# What does this outer membrane beta-barrel want from a binder?

The target is an outer membrane protein beta-barrel domain-containing protein from Cytophagales. Every structure and outcome here is computed, not measured: models of each interface were generated, and binding effects were predicted by scoring them.

Target sequence: MKKILLLFIFSLPVMAFAQEQSIGLRIGEPISITYKTFLDDKVSFEGMLGRGSANSTAYYRKVFDSNKPMPGAFYLNHSAGGGISLNGRVAYHEDITAEFDITEGTLLAFGGGGLQFRSINVDYAYQESPDATMVRYENKDNIDFGLEVFGGGEYYFEDQPISVFAELGLMMEIADRPGHVKLQGGIGARYHF

Starting design: QHYSKEQQEEYKKIFLEILKEVLKEKLKNASPEEREIGKKAVEIAENGSPQEVVLILSIVIIL

Here is the predicted structure of the unmutated complex.
Amino acid sequence: MKKILLLFIFSLPVMAFAQEQSIGLRIGEPISITYKTFLDDKVSFEGMLGRGSANSTAYYRKVFDSNKPMPGAFYLNHSAGGGISLNGRVAYHEDITAEFDITEGTLLAFGGGGLQFRSINVDYAYQESPDATMVRYENKDNIDFGLEVFGGGEYYFEDQPISVFAELGLMMEIADRPGHVKLQGGIGARYHF
Amino acid sequence: QHYSKEQQEEYKKIFLEILKEVLKEKLKNASPEEREIGKKAVEIAENGSPQEVVLILSIVIIL
């Protein structure tokens, strides 16, 4: 954990912006801080900063085999920590309060898409050839970029600056493992200004 | 959506209490240096805007 980064983040001023804005937290994958602002009555922009889980062993083996540190390198294993994710996304919202016979508060359905950037540090252990006995190590920042689509619902409490939401989505990688698809999403809450 | 300054200050107090409880739990086994960082975070939140408290709380929960 980057405890020194915690102090840096806490010293940054939070700027107030006009329009319908919120700051929130999503528990899920990636676990994220979210900033959301409405561009008009229906369309929002959202920025997210999060921490995602490492990928599978098969994922990293394939990445290693596609980007070997030397010809003939033989993958042994890897060690990866949690990564940093950054999202920019746009969503369309539809008020579905009446469809659910809700008499207090507001329920919005939403759907949209966006971009996701991820960075995770991976330590690979390998041999120079299958017959070698000496273990070698290579540390790499595993950087990825992808497209996401997502949908969900957000419930706004009556007369309170709080909403809760649930969402589910897919992310398709373009860079690290092109075509690899990940399930993402979670549940969360937002405080509105 | 228009929320009064009084309502925002009320929620700031709630989030600040939550922040203190979350930090107490997360810092149980922390080093003295980490505990000092936690105390600084509370001081910043106590003197900050409601938006700053929510941001700090969100960061603490994630980390």

How does the starting design sit? It is a 63-residue minibinder with three helices. In the model, its N-terminal loop and helix 1 meet target residues Asp159 to Ile162 and Tyr191: binder Tyr3 and Gln7 reach the loop, Tyr11 hydrogen-bonds to Gln160, and Phe15 lies against Tyr191. Helix 3 covers the target's strands, with binder Val54, Ser58, Ile59, Ile61 and Ile62 against Ile23, Leu25, Ile31, Ser32 and Ile33. Binder Gln51, early in helix 3, touches Phe193.

Each variant below is compared with the reference, the best design so far. A variant predicted to be better becomes the new reference with all its swaps; otherwise the reference stays.

## 1. What does Tyr11His/Glu34Asp do, with one swap in helix 1 and one in helix 2?

Prediction: deleterious. In the reference, Tyr11 hydrogen-bonds to target Gln160 and packs against Pro161, Ile162 and Tyr191, while Glu34 has no steady contact. The variant is not placed confidently, so its own contacts can't be read. Histidine's smaller, more polar ring may cover this mostly nonpolar patch less well.

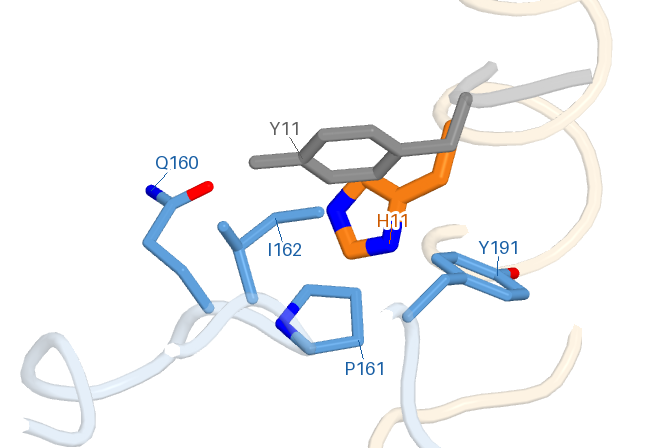
Close-up of Tyr11His laid onto the earlier design's pose, with target Gln160, Pro161, Ile162 and Tyr191; old side chain gray, new one orange, target residues blue. Here and below, any dashes link polar atoms that lie close in one sampled model; only those that persist from model to model count as bonds in the text.

## 2. What does Glu34Gln/Gln51Pro do, in helix 2 and at the start of helix 3?

Prediction: affinity is higher, and both swaps enter the reference. Residue 34 still touches nothing steadily. Gln51 packed against target Phe193; Pro51 packs against both Tyr191 and Phe193, perhaps because a compact nonpolar side chain suits these aromatic rings. The whole pose also shifts: Ile14 and Phe15 gain Ile162, while Tyr3 loses Gln160 and His192, and Gln7 loses its hydrogen bond to the Asp159 backbone. The gain can't be pinned on either swap alone.

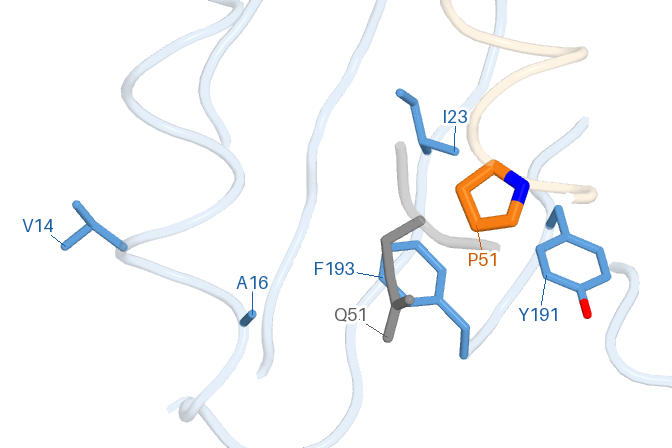
Close-up of Gln51Pro, with target Ile23, Tyr191 and Phe193 among the residues drawn.

## 3. What does Gln1Leu/Ile62Phe do, at the two ends of the chain?

Prediction: the modelled interaction gets much weaker. Gln1 has no steady contact to lose. Ile62, near the end of helix 3, packs against target Ile31, Ser32 and Ile33, and phenylalanine may be too bulky there. No reliable pose shows where either new side chain goes.

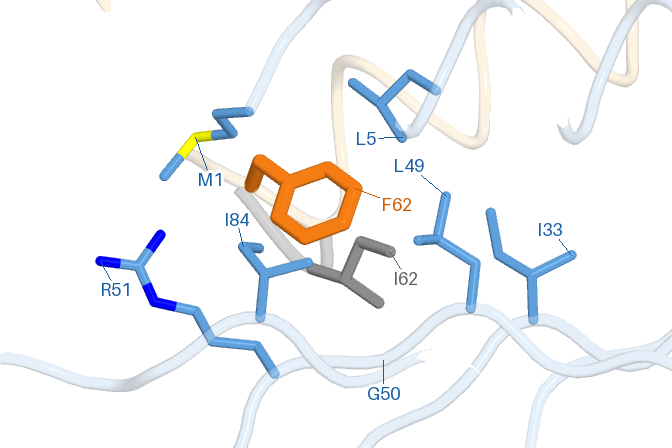
Close-up of Ile62Phe laid onto the earlier design's pose, with target Ile33, Leu49 and Arg51 among the residues drawn.

## 4. What does Tyr3Leu/Ile62Val do, in the N-terminal loop and helix 3?

Prediction: strongly deleterious. Tyr3 packs against target Pro161 in the reference, and Ile62 against Ile31, Ser32 and Ile33. Both replacements are smaller, so they may fill less of the interface. The model is too uncertain to confirm this or to divide the loss between them.

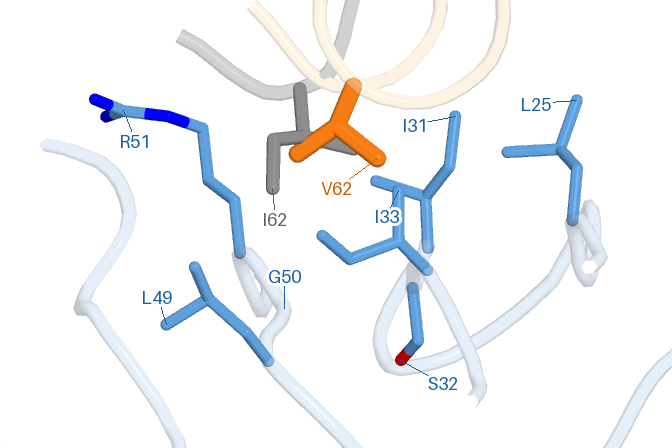
Close-up of Ile62Val, with target Ile31, Ser32 and Ile33 among the residues drawn.

## 5. What does Gln1Tyr/Phe15Trp do, in the loop and helix 1?

Prediction: affinity is lower. This variant does have a readable pose, and it has shifted. Phe15 packed against target Ile162, Ala189, Arg190 and Tyr191; Trp15 keeps only Ile162 and Tyr191, perhaps because its larger ring system fits less closely. Tyr1 finds no steady partner. Elsewhere, Tyr3 gains His192, Gln7 regains its hydrogen bond to the Asp159 backbone and Gln8 gains Phe193, but Tyr11 loses Gln160, Ile14 loses Ile162 and Leu19 loses Leu25.

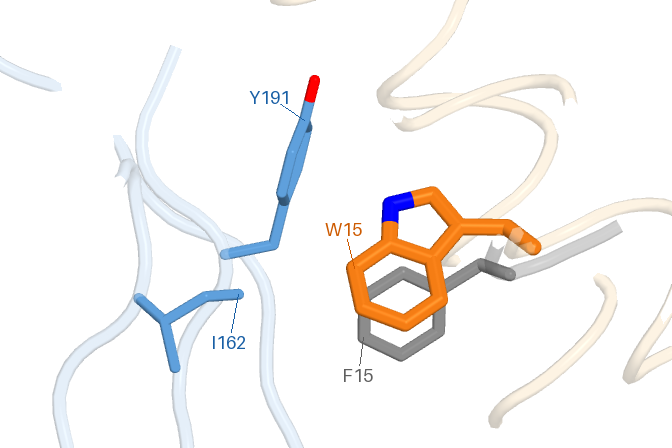
Close-up of Phe15Trp, with the old binder laid onto the new pose and target Ile162 and Tyr191 drawn.

## 6. What does Ser58Gln/Ile61Arg do, with both swaps in helix 3?

Prediction: the modelled interface deteriorates sharply. Ser58 packs against target Leu25 and Ile33, and Ile61 against Leu25. Larger, more polar side chains, one of them charged, probably sit poorly against these nonpolar strand residues. The new contacts themselves remain unresolved.

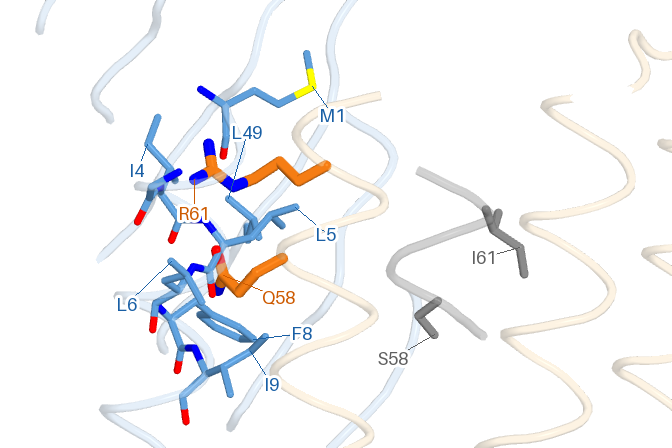
Close-up of Ile61Arg and Ser58Gln laid onto the earlier design's pose, with target Leu5, Phe8 and Leu49 among the residues drawn.

## 7. What does Phe15Tyr/Pro51Phe do, in helix 1 and helix 3?

Prediction: strongly deleterious. Phe15 packs against target Ile162, Ala189, Arg190 and Tyr191, and Pro51 against Tyr191 and Phe193. Both new residues are aromatic, so aromaticity alone is evidently not enough; the extra size at 51 may be hard to fit. With no trustworthy pose, the two effects stay entangled.

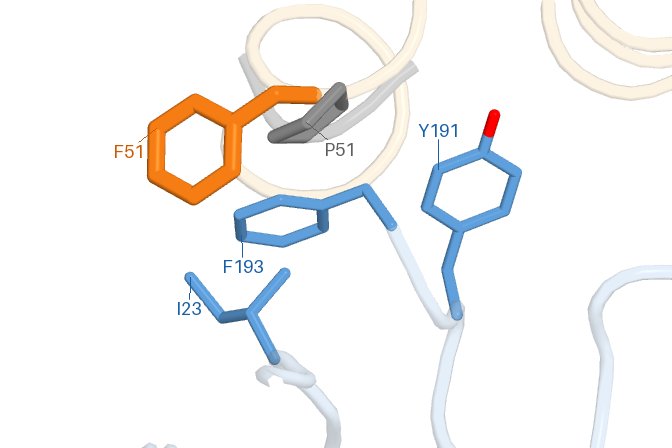
Close-up of Pro51Phe, with target Ile23, Tyr191 and Phe193.

## 8. What does Pro50Ile/Leu63Asn do, at the start of helix 3 and the C-terminus?

Prediction: affinity is lower. Pro50 packs against target Tyr191. Leu63 hydrogen-bonds to Arg51 through its backbone, which asparagine also has, so losing leucine's side chain does not directly explain the result. The variant's placement is too uncertain to say more.

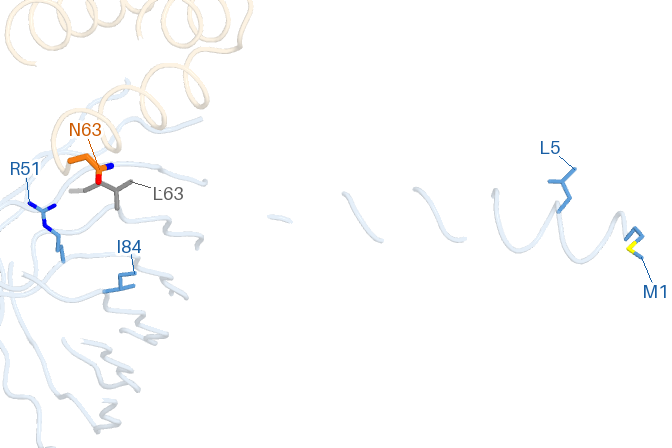
Close-up of Leu63Asn, with target Met1, Leu5, Arg51 and Ile84.

## 9. What does Pro51Gln/Ser58Ala do, with both swaps in helix 3?

Prediction: the modelled interaction gets much weaker. The first swap restores the starting residue at 51, where proline packs against target Tyr191 and Phe193; a polar side chain may suit those rings less. Ser58, against Leu25 and Ile33, becomes slightly smaller. Neither can be blamed separately, and the new contacts can't be read.

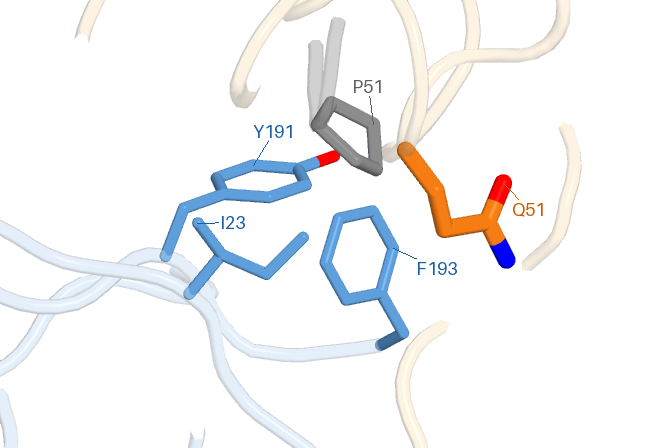
Close-up of Pro51Gln, with target Ile23, Tyr191 and Phe193.

## 10. What does Pro51Asp/Leu63Ala do, in helix 3 and at the C-terminus?

Prediction: strongly deleterious. A negative charge replaces the nonpolar proline that touches target Tyr191 and Phe193, which is a plausible source of trouble. Leu63 contributes a backbone hydrogen bond to Arg51 that alanine could in principle also make. The modelled pose is not firm enough to show whether it does.

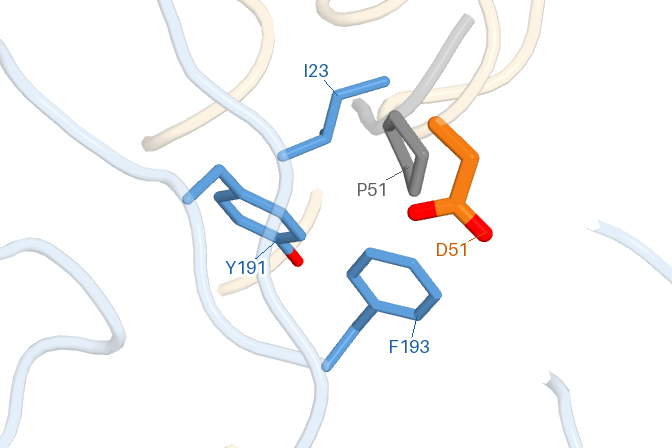
Close-up of Pro51Asp laid onto the earlier design's pose, with target Ile23, Tyr191 and Phe193.

## 11. What does Val22Leu/Pro50Met do, in helix 1 and at the start of helix 3?

Prediction: affinity is lower. Val22 only grazes target Ile27, while Pro50 packs against Tyr191. Both swaps keep a nonpolar side chain, so polarity offers no explanation, and without a dependable pose the contacts don't supply one.

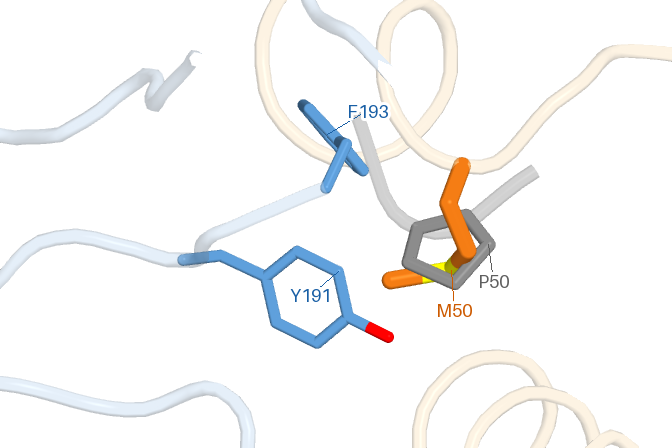
Close-up of Pro50Met, with target Tyr191 and Phe193.

## 12. What does Leu55Phe/Ile61Ala do, with both swaps in helix 3?

Prediction: the modelled interface deteriorates greatly. Leu55 packs against target Ile23 and Ile61 against Leu25. One side chain grows and the other shrinks, so the match in size to the strands may suffer at both places. Where they settle is not clear from the model.

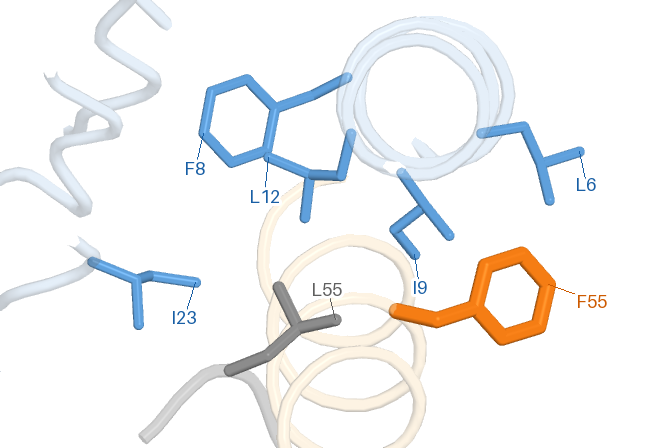
Close-up of Leu55Phe laid onto the earlier design's pose, with target Phe8, Ile9 and Ile23 among the residues drawn.

## 13. What does Val54Ile/Ile62Thr do, with both swaps in helix 3?

Prediction: strongly deleterious. Val54 packs against target Ile23 and Gly24, and isoleucine is only a little larger. Ile62 packs against Ile31, Ser32 and Ile33, where threonine is smaller and more polar, a likely poor exchange on a largely nonpolar surface. The pairing leaves each share unknown, and the pose is unreliable.

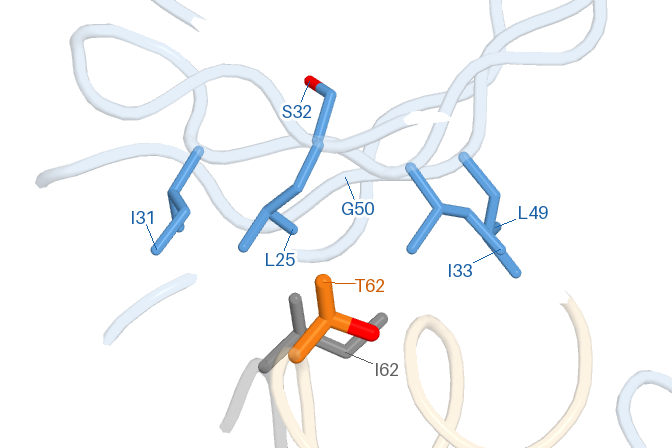
Close-up of Ile62Thr, with target Leu25, Ile31, Ser32 and Ile33 among the residues drawn.

## 14. What does Gln1Phe/Leu55Glu do, in the loop and helix 3?

Prediction: the modelled interaction gets much weaker. Gln1 makes no steady contact. Leu55 packs against target Ile23, and a charged glutamate is probably unwelcome beside that nonpolar side chain. The variant's contacts can't be established.

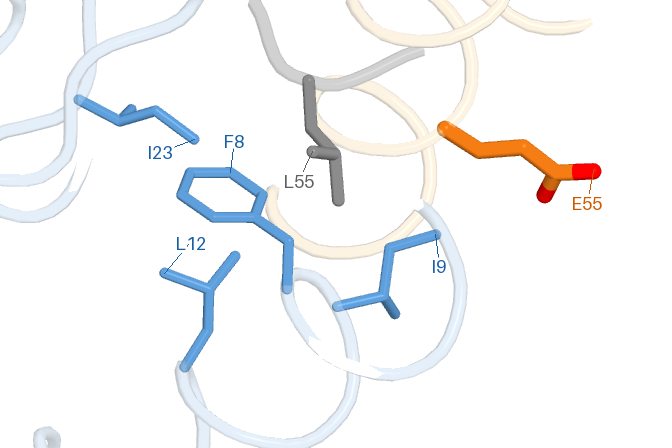
Close-up of Leu55Glu laid onto the earlier design's pose, with target Phe8, Ile9, Leu12 and Ile23.

## 15. What does Tyr3Phe/Ile62Leu do, in the loop and helix 3?

Prediction: affinity is lower. Tyr3 packs against target Pro161, and phenylalanine keeps the ring. Ile62 packs against Ile31, Ser32 and Ile33, and leucine keeps the nonpolar bulk in a different shape. These are mild changes, and with no confident placement the contacts don't explain the loss.

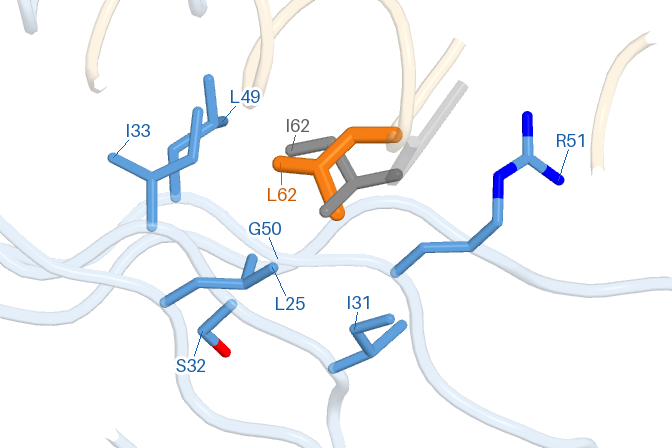
Close-up of Ile62Leu, with target Ile31, Ser32 and Ile33 among the residues drawn.

## 16. What does Phe15Leu/Leu55Lys do, in helix 1 and helix 3?

Prediction: strongly deleterious. Phe15 gives up the aromatic ring that packs against target Ile162, Ala189, Arg190 and Tyr191, and Leu55, which packs against Ile23, becomes charged. Placing a charge against a nonpolar strand residue is probably costly. The shares can't be separated, nor the new contacts read.

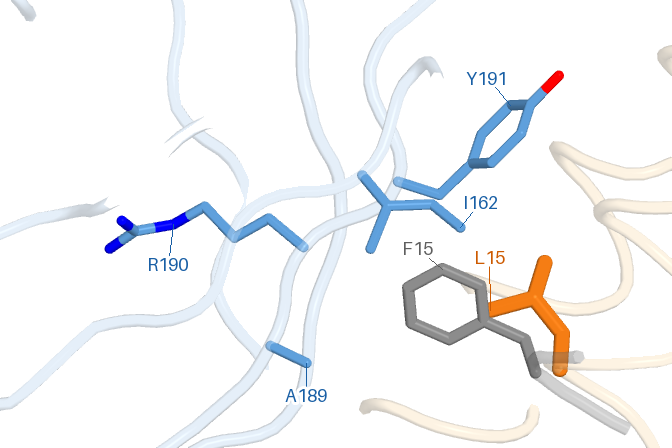
Close-up of Phe15Leu laid onto the earlier design's pose, with target Ile162, Ala189, Arg190 and Tyr191.

## 17. What does Tyr3Trp/Glu52Asp do, in the loop and helix 3?

Prediction: affinity is much higher, and both swaps enter the reference. Tyr3 packed only against target Pro161; Trp3 packs against Asp159, Gln160 and Pro161, probably helped by its larger aromatic surface. Residue 52 has no steady contact before or after. Nearby, Gln7 regains its hydrogen bond to the Asp159 backbone and Tyr11 its hydrogen bond to Gln160, while Ile14 and Phe15 lose Ile162. The contacts point to position 3, but the swaps were not tested apart.

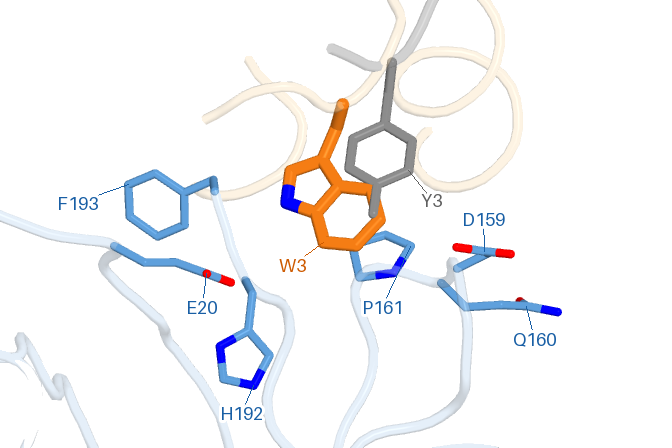
Close-up of Tyr3Trp, with target Asp159, Gln160 and Pro161 among the residues drawn.

## 18. What does Tyr11Trp/Gln34Glu do, in helix 1 and helix 2?

Prediction: beneficial, and both swaps enter the reference. Trp11 keeps the same partners as Tyr11: a hydrogen bond to target Gln160 and packing against Pro161, Ile162 and Tyr191. The listed contacts therefore don't explain the gain, though a larger aromatic surface may help. Residue 34, back to the starting glutamate, still touches nothing steadily.

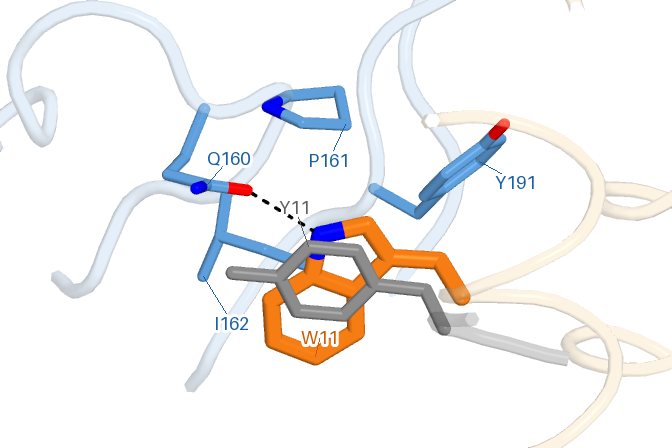
Close-up of Tyr11Trp, with target Gln160, Pro161, Ile162 and Tyr191.

## Which design is best overall?

The last reference is. It differs from the start by Tyr3Trp, Tyr11Trp, Gln51Pro and Glu52Asp, and its predicted affinity is much higher than the starting design's.

Final design: QHWSKEQQEEWKKIFLEILKEVLKEKLKNASPEEREIGKKAVEIAENGSPPDVVLILSIVIIL

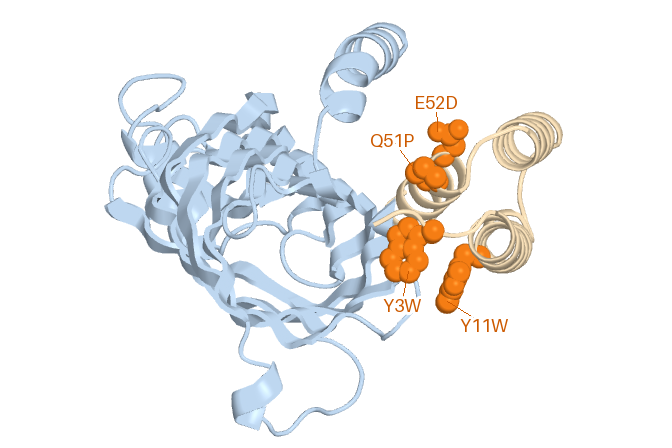
The whole final complex, target pale blue and binder pale orange, with the side chains that differ from the start as orange spheres.

## What does this target want from a binder?

The predictions favor two cooperating surfaces. Around target Asp159 to Ile162 and Tyr191, they favor large aromatics at binder positions 3 and 11, with tryptophan in both places in the best design. At 3, leucine and phenylalanine came in losing pairs; at 11, histidine did. Gln7 adds a side-chain hydrogen bond to the Asp159 backbone. Phenylalanine is the safest choice at 15, since tryptophan, tyrosine and leucine all came in losing variants.

Beside Tyr191 and Phe193, the predictions favor proline at 50 and 51. At 51, phenylalanine, glutamine and aspartate all accompanied large predicted losses.

Against the strands, helix 3 is best kept nonpolar and closely sized: Val54, Leu55, Ile59, Ile61 and Ile62, with small Ser58 among them. Avoid charge at 55 and 61, and be wary of resizing: even valine or leucine at 62 came with a loss. In the final model, the Ile62 backbone also hydrogen-bonds to Arg51.

Every variant paired two swaps, so these lessons describe patterns, not isolated effects. Positions 1, 34 and 52 show no steady contact, and their own influence remains open.